The surface this nanobody covers on its target, a bacterial DUF4325 domain-containing protein, is part helix and part loop. The helical part offers a mix of greasy and polar side chains, while the loops beside it carry aromatic rings, lysines and backbone groups available for hydrogen bonding.

The target sequence: MEKIEISVLKHFSPTPGPRYIHEGKFSGELFRQTVLYPKVSEAIEKNIPFEVNLDKTAGYGTSFLEESFGGLIRIHKLSYDKILSLMTLISKEEDYLIDDVNEYLNDANEESKK

The starting nanobody: AVQLQASGGGFVQPGGSLRLSCAASGFVSSIGGMGWFRQAPGKEREFVSAIELKLGITYYADSVKGRFTISRDNSKNTVYLQMNSLRAEDTATYYCAAIKYGLNFDEENFDYWGQGTQVTVSS

Modelled complex:
């Protein structure tokens, strides 16, 4: 079965940075625009699973992850239900990030209903 | 497929300048970034510079920062490497390369490679 694999380490940076491009290198905005959104959009169009692996980086700030994942809904208007149905998060080193990212997605979805 | 054609190499004295060009053809809409690597005799190929083609964000190896400038002309599907203040240690075969996806410019992530063009810096 076909599956899309996304790795922050392999496809973006070992040192994820701030929220916005104008704030510094390897921002969540940059990751979303150049790596995350194109592949998630493809996965949704093809209705195939995708994985996002967060391991083996120097760590993540809340702002990086919220901009990356919340922005899928806030900015790109992707379906929350589709993302949840197709996405697997991998975060063995910092397993609490799975709950954090799911919360950011849920918050962005709730905000989109206003 | 994508084909890359590099040009602009040559012989130059220390302190001089050269401008390399890399023209992409074929399915150019499939590439997200382009860059340059170089290899001197007896050494491993090393990263020089890259540019992400949508946003125009540039990346440089520390050894060339301040001396080399990468730029793009998307209407011609071409990137340029302006090399100023050239030194003997810049002597190498320079390779243009393209990456379909991502911003990790490690050598193994590049999908397409051009022929090398020789740059020789000697007095």

Every structure and outcome here is computed rather than measured, with effects on binding judged from predicted complexes. Residues are numbered sequentially along each chain, without an antibody numbering scheme. Each trial makes one replacement in the parent sequence, meaning the best nanobody so far, and is compared with it.

G102, in the nanobody's CDR3 loop, only grazes the target's H11 and V35. Is G102L harmful or helpful to the complex? Harmful, the prediction says, so the glycine stays. The variant has no reliable docked arrangement, which leaves no new contacts to inspect. A plausible reading is that a leucine side chain needs more room than this spot offers.

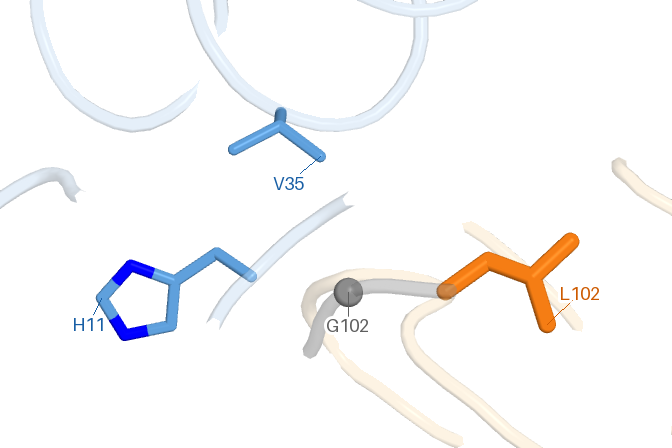
G102L beside target H11 and V35, with the old residue in gray, the new one in orange and the target's residues in blue. In every panel, a dashed line is a polar contact in that particular model; the text counts only contacts that most of the models share.

N104, also in CDR3, hydrogen bonds to the backbone of the target's L9 and K10 and rests against K10 and H11. Which way does N104S shift affinity? Downward; affinity is predicted to drop, and the variant cannot be placed with confidence. Serine can form hydrogen bonds too, but it is shorter and probably cannot span the backbone groups that the asparagine amide reaches.

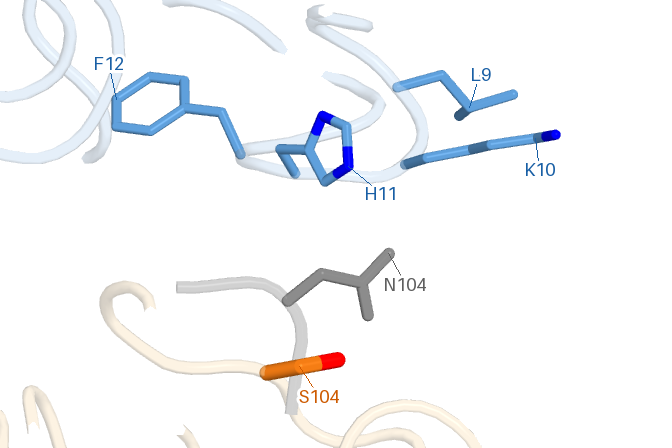
N104S laid onto the parent's pose, with target L9, K10, H11 and F12.

Over in CDR2, the nanobody's E52 lies against the target's T34. Is E52H good or bad for binding? Bad, as modelled, and no convincing complex emerges. Histidine removes the negative charge but puts a rigid, polar ring in place of a flexible chain, which may fit poorly beside the target helix.

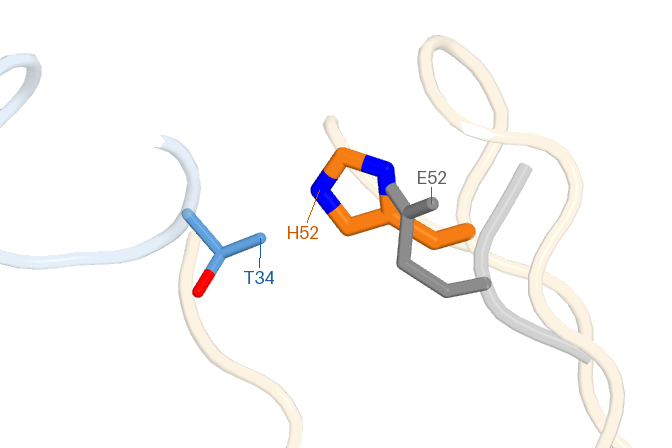
E52H next to target T34.

The parent sequence therefore still has E52 against the target's T34. Is E52F worth making? Probably not; binding is predicted to fall. The nanobody's position on the target is again uncertain. Phenylalanine is much greasier than histidine, so their shared result suggests that a flat, bulky ring is awkward here regardless of its polarity.

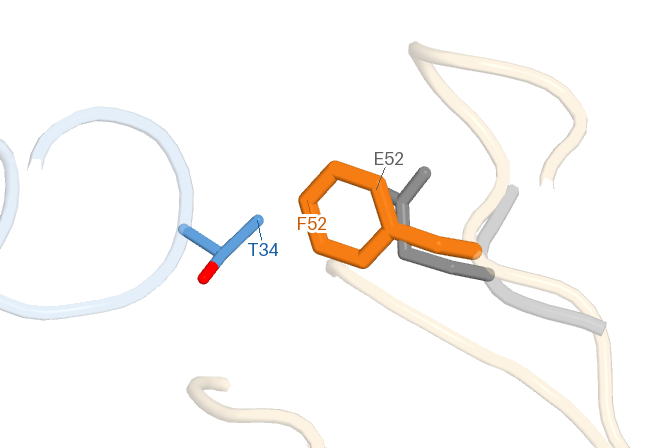
E52F next to target T34.

L103 in CDR3 makes a backbone-to-backbone hydrogen bond with the target's H11, and its side chain nestles against the target's F12 and L30. Is L103Y likely to harm binding? Yes, it is predicted to, and the modelling finds no dependable fit. Tyrosine might seem a natural partner for a phenylalanine, but its long ring and polar hydroxyl may be more than this hydrophobic patch can accommodate.

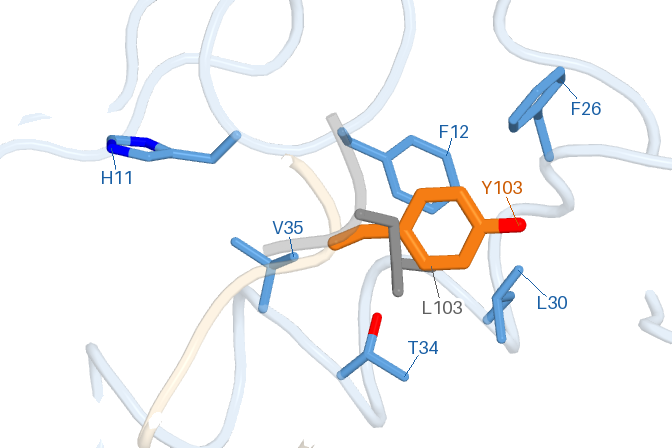
L103Y among target H11, F12, F26, L30, T34 and V35.

The nanobody's N104 uses its amide to hold the backbone of the target's L9 and K10. Does N104D help or harm the complex? It is expected to harm it, and no trustworthy structure results. Aspartate has nearly the same shape as asparagine, but its charged side chain cannot donate a hydrogen bond. Donation to the target backbone probably matters more than any attraction to the nearby lysine.

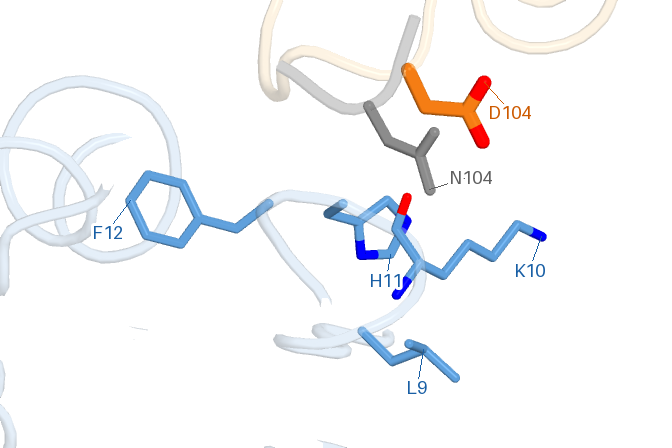
N104D with target L9, K10, H11 and F12.

G102 in CDR3 has only glancing contact with the target's H11 and V35. In which direction does G102R move affinity? Down, according to the prediction, with no clear binding mode for the variant. Arginine is more flexible and far more polar than leucine, yet it also loses out, which suggests the difficulty lies in adding bulk at all.

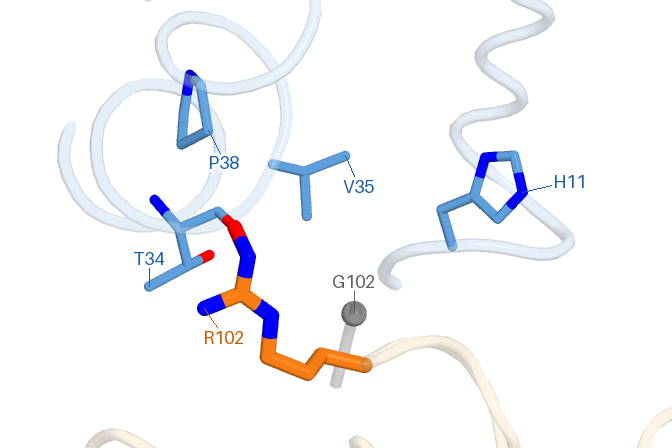
G102R with target H11, T34, V35 and P38.

The nanobody's L103 touches the target's F12 and L30 while its backbone bonds to H11. Good or bad for binding: L103V? Good, in the model, and this variant becomes the parent sequence.

Valine keeps the backbone bond and the contact with F12, and it leans on the target's T34 instead of L30. Next door, the nanobody's N104 gains a contact with F12 too. Valine branches at its first side-chain carbon, the beta carbon, and such residues favor an extended backbone. That preference may help this stretch of CDR3 lie along the target loop.

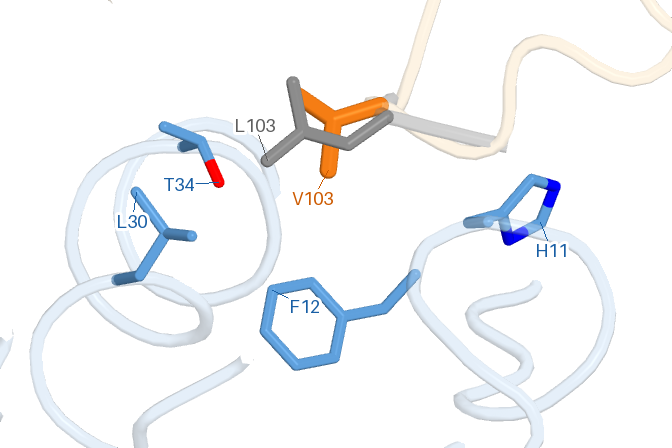
L103V with target H11, F12, L30 and T34.

In the new parent, N104 touches the target's K10, H11 and F12, hydrogen bonds to the backbone of L9 and K10, and pairs its own backbone with that of H11. Is N104L worth it? Probably not; binding is predicted to fall steeply, and the variant has no convincing placement. Leucine is roughly the size of asparagine, but its side chain forms no hydrogen bonds. It would likely cover polar backbone groups on the target without giving them a partner.

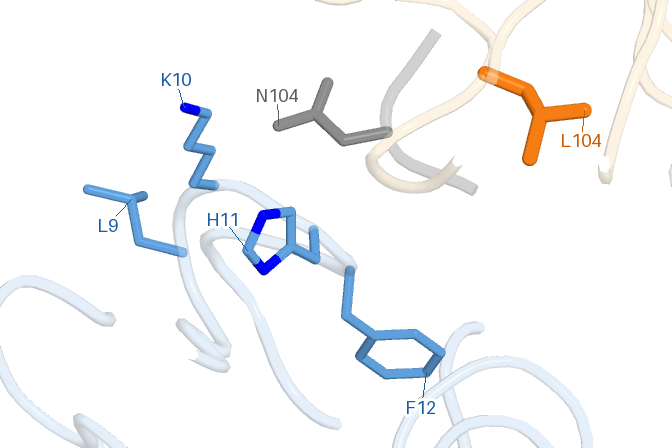
N104L laid onto the parent's pose, with target L9, K10, H11 and F12.

The nanobody's V103 sits against the target's F12 and T34 and shares a backbone hydrogen bond with H11. Is V103P likely to be harmful? Yes, severely so in the prediction, which yields no reliable complex. Proline is small and nonpolar like valine, but its ring removes the backbone NH and restricts the chain's shape. Either change could disrupt the pairing with the target loop.

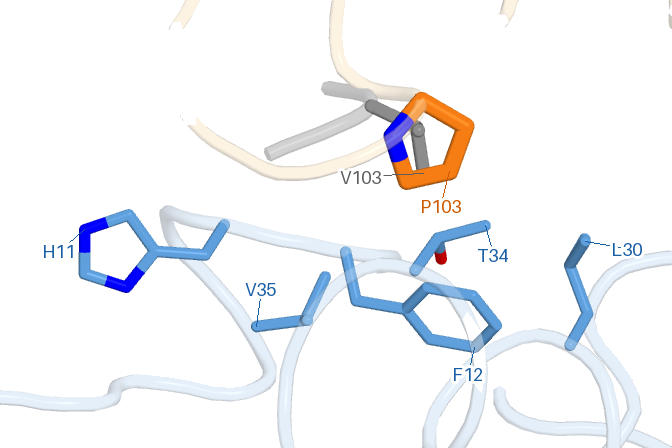
V103P with target H11, F12, L30, T34 and V35.

With valine as its neighbor, the nanobody's G102 still just brushes the target's H11 and V35. Is G102Q helpful or harmful? Very harmful, as computed, and the docking becomes uncertain. Even an uncharged, polar side chain fares poorly. Besides taking up almost no space, glycine can adopt backbone angles that other residues resist, and the loop may depend on that freedom.

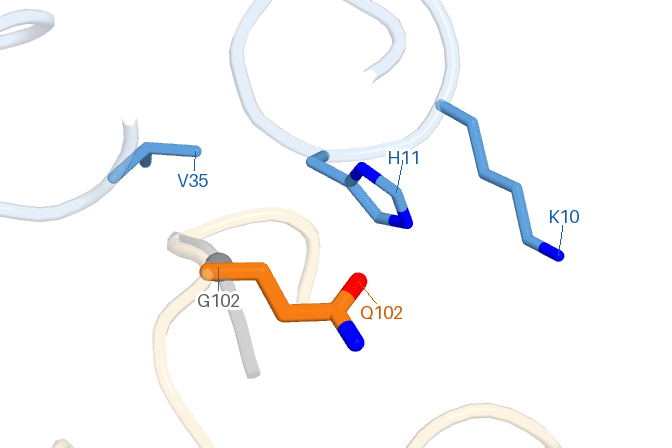
G102Q with target K10, H11 and V35.

V103 in CDR3 presents a purely hydrocarbon side chain to the target's F12 and T34. Which way does V103N push affinity? Sharply downward, the prediction says, without a dependable structure to show why. Asparagine could in principle keep the backbone bond to the target's H11, so the likely costs are a polar amide on a greasy surface and the loss of beta branching.

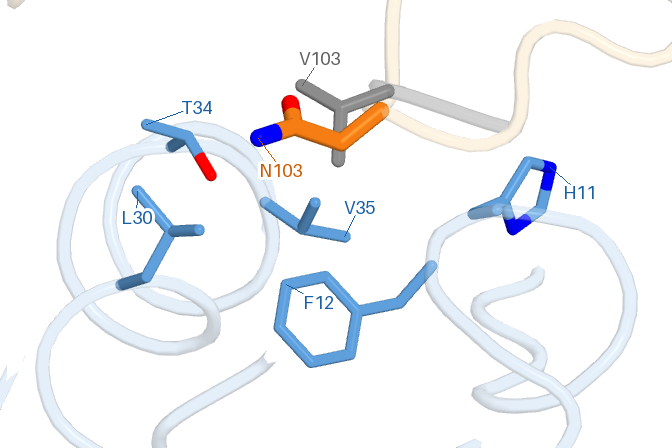
V103N with target H11, F12, L30, T34 and V35.

Y101 in CDR3 lies across the target's H11, V35 and K39 and hydrogen bonds to the backbone of V35. Is Y101P good or bad for binding? Bad, by a wide predicted margin, and the variant finds no well-defined seat on the target. Proline gives up both the broad ring and the hydroxyl while also constraining the loop. This single trial cannot tell those effects apart.

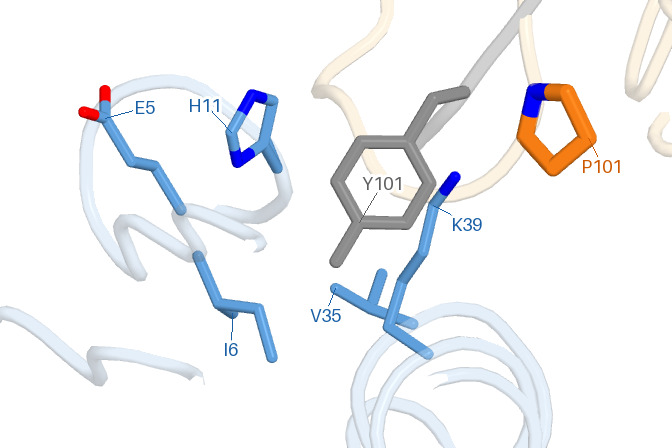
Y101P laid onto the parent's pose, with target E5, I6, H11, V35 and K39.

The nanobody's G102 remains in light contact with the target's H11 and V35. Is G102R worth it now that the parent carries V103? Probably not; a large loss of binding is predicted, once more without a credible docked structure. Arginine loses with either leucine or valine next door, so the constraint seems to belong to position 102 itself.

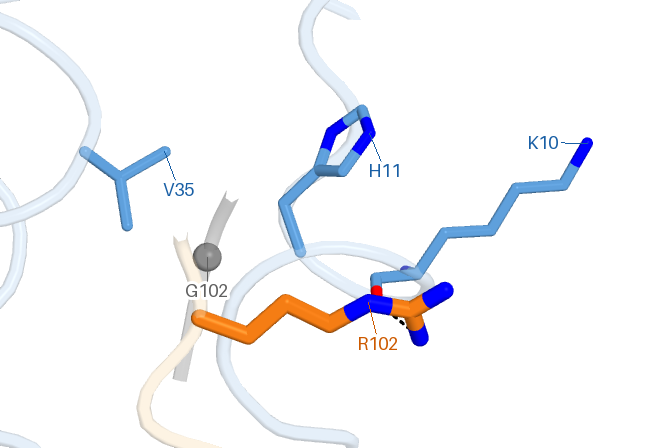
G102R with target K10, H11 and V35.

V103 is still in the parent sequence, touching the target's F12 and T34 and bonded to the backbone of H11. Is V103I likely to hurt binding? No, it is predicted to help, and isoleucine is carried forward.

I103 retains the backbone bond and the F12 contact, and it reaches the target's L30 in place of T34. Elsewhere, the nanobody's E52 loses its own contact with T34. Isoleucine plausibly combines two useful features, the beta branching of valine and a reach like that of leucine.

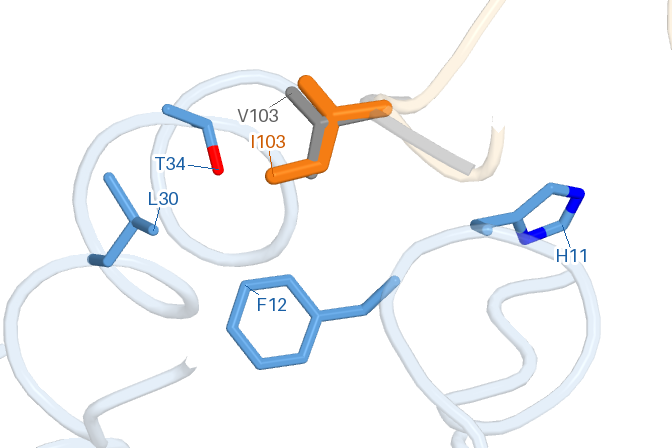
V103I with target H11, F12, L30 and T34.

L55 in CDR2 rests on Q33 in the target helix. Is L55I harmful or helpful to the complex? Harmful, in the model, so leucine stays. Isoleucine still meets Q33 and adds a contact with the target's T34, so the contacts alone do not explain the loss. Touching more of the target does not guarantee a better fit.

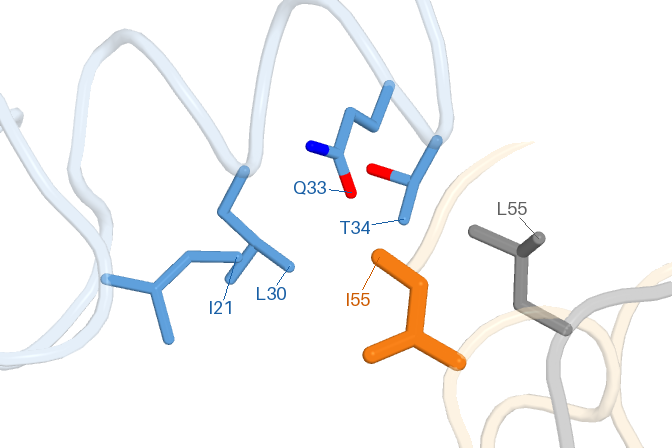
L55I with target I21, L30, Q33 and T34.

Beside I103, the nanobody's N104 still bonds to the backbone of the target's L9 and K10 and lies against K10, H11 and F12. Where does N104D send affinity in this parent? Far downward, by prediction, and the complex can no longer be modelled with confidence. This agrees with the result in the starting nanobody and strengthens the inference that the target loop needs a hydrogen bond donor here.

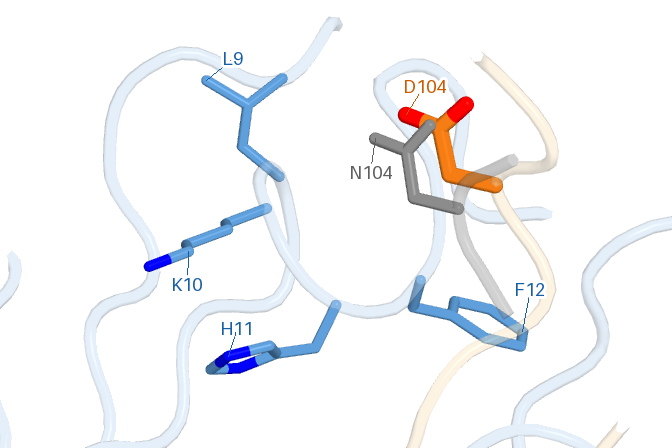
N104D with target L9, K10, H11 and F12.

E52 in CDR2 now has no consistent contact with the target. Good or bad for binding: E52L? Good, with a large predicted gain, and the replacement joins the parent sequence.

L52 itself only skims the target's L30 and T34, and the bigger changes appear in CDR3. The nanobody's Y101 leaves the target's H11 and V35, giving up its hydrogen bond to the V35 backbone, and gains a contact with P38 and a hydrogen bond to E42. The nanobody's G102 also forms a backbone-to-backbone hydrogen bond with the target's T34.

One interpretation is that removing an unpartnered charge near a hydrophobic surface lets the nanobody settle more favorably against the helix. Losing the charge is probably not enough, since histidine and phenylalanine both fared worse than glutamate, although in an earlier parent. Leucine's lack of a rigid ring may matter as well.

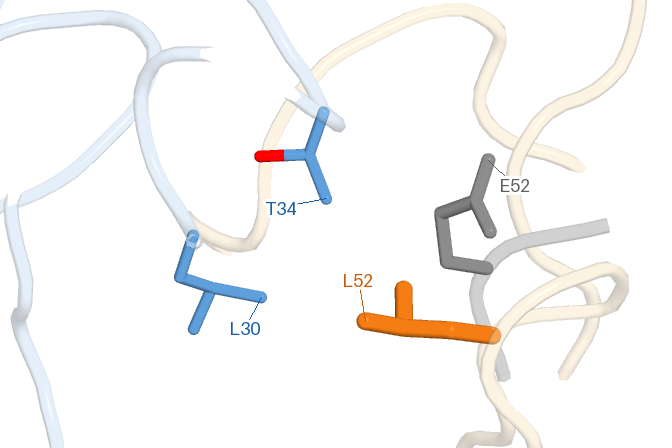
E52L with target L30 and T34.

With L52 in place, the nanobody's L55 continues to lean on the target's Q33. Is L55V worth making? Probably not; binding is expected to weaken, and the parent is kept. The shorter valine hardly reaches Q33, and the nanobody's N109 loses a hydrogen bond to the backbone of the target's K10. Since isoleucine also loses here, this position seems to prefer leucine's shape, with the branch farther from the backbone.

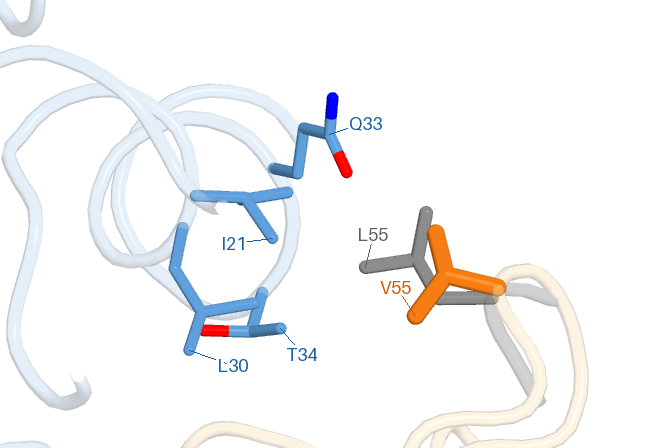
L55V with target I21, L30, Q33 and T34.

The best design overall is E52L+L103I relative to the start, with position 103 having passed through valine. It is predicted to bind far better than the starting nanobody, and its interface is modelled with confidence.

Its sequence: AVQLQASGGGFVQPGGSLRLSCAASGFVSSIGGMGWFRQAPGKEREFVSAILLKLGITYYADSVKGRFTISRDNSKNTVYLQMNSLRAEDTATYYCAAIKYGINFDEENFDYWGQGTQVTVSS

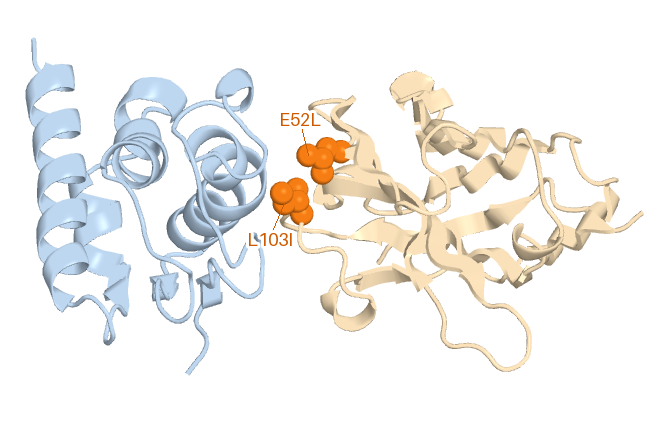
The whole final complex, with the target in pale blue, the nanobody in pale orange and the side chains changed by E52L+L103I as orange spheres.

What the predictions favor against this target is a CDR3 stretch that engages both loop and helix, largely through hydrogen bonds to their backbones. At nanobody position 101, a tyrosine covers the target's P38 and K39 and bonds to E42. Position 102 does best as glycine, whose backbone pairs with the target's T34. Position 103 wants a beta-branched hydrophobic residue, preferably isoleucine, which in the final model bonds to the backbone of the target's H11 and sits against F12 and F26. Position 104 wants asparagine to hold the backbone of the target's L9, K10 and H11, with the nanobody's N109 adding a bond to K10.

In CDR2, the predictions favor leucine at position 52, near the target's L30 and T34, and at position 55, against its Q33. They argue against rings or a negative charge at 52, beta branching at 55, proline at 101 or 103, bulky side chains at 102, tyrosine or asparagine at 103, and giving up the amide at 104.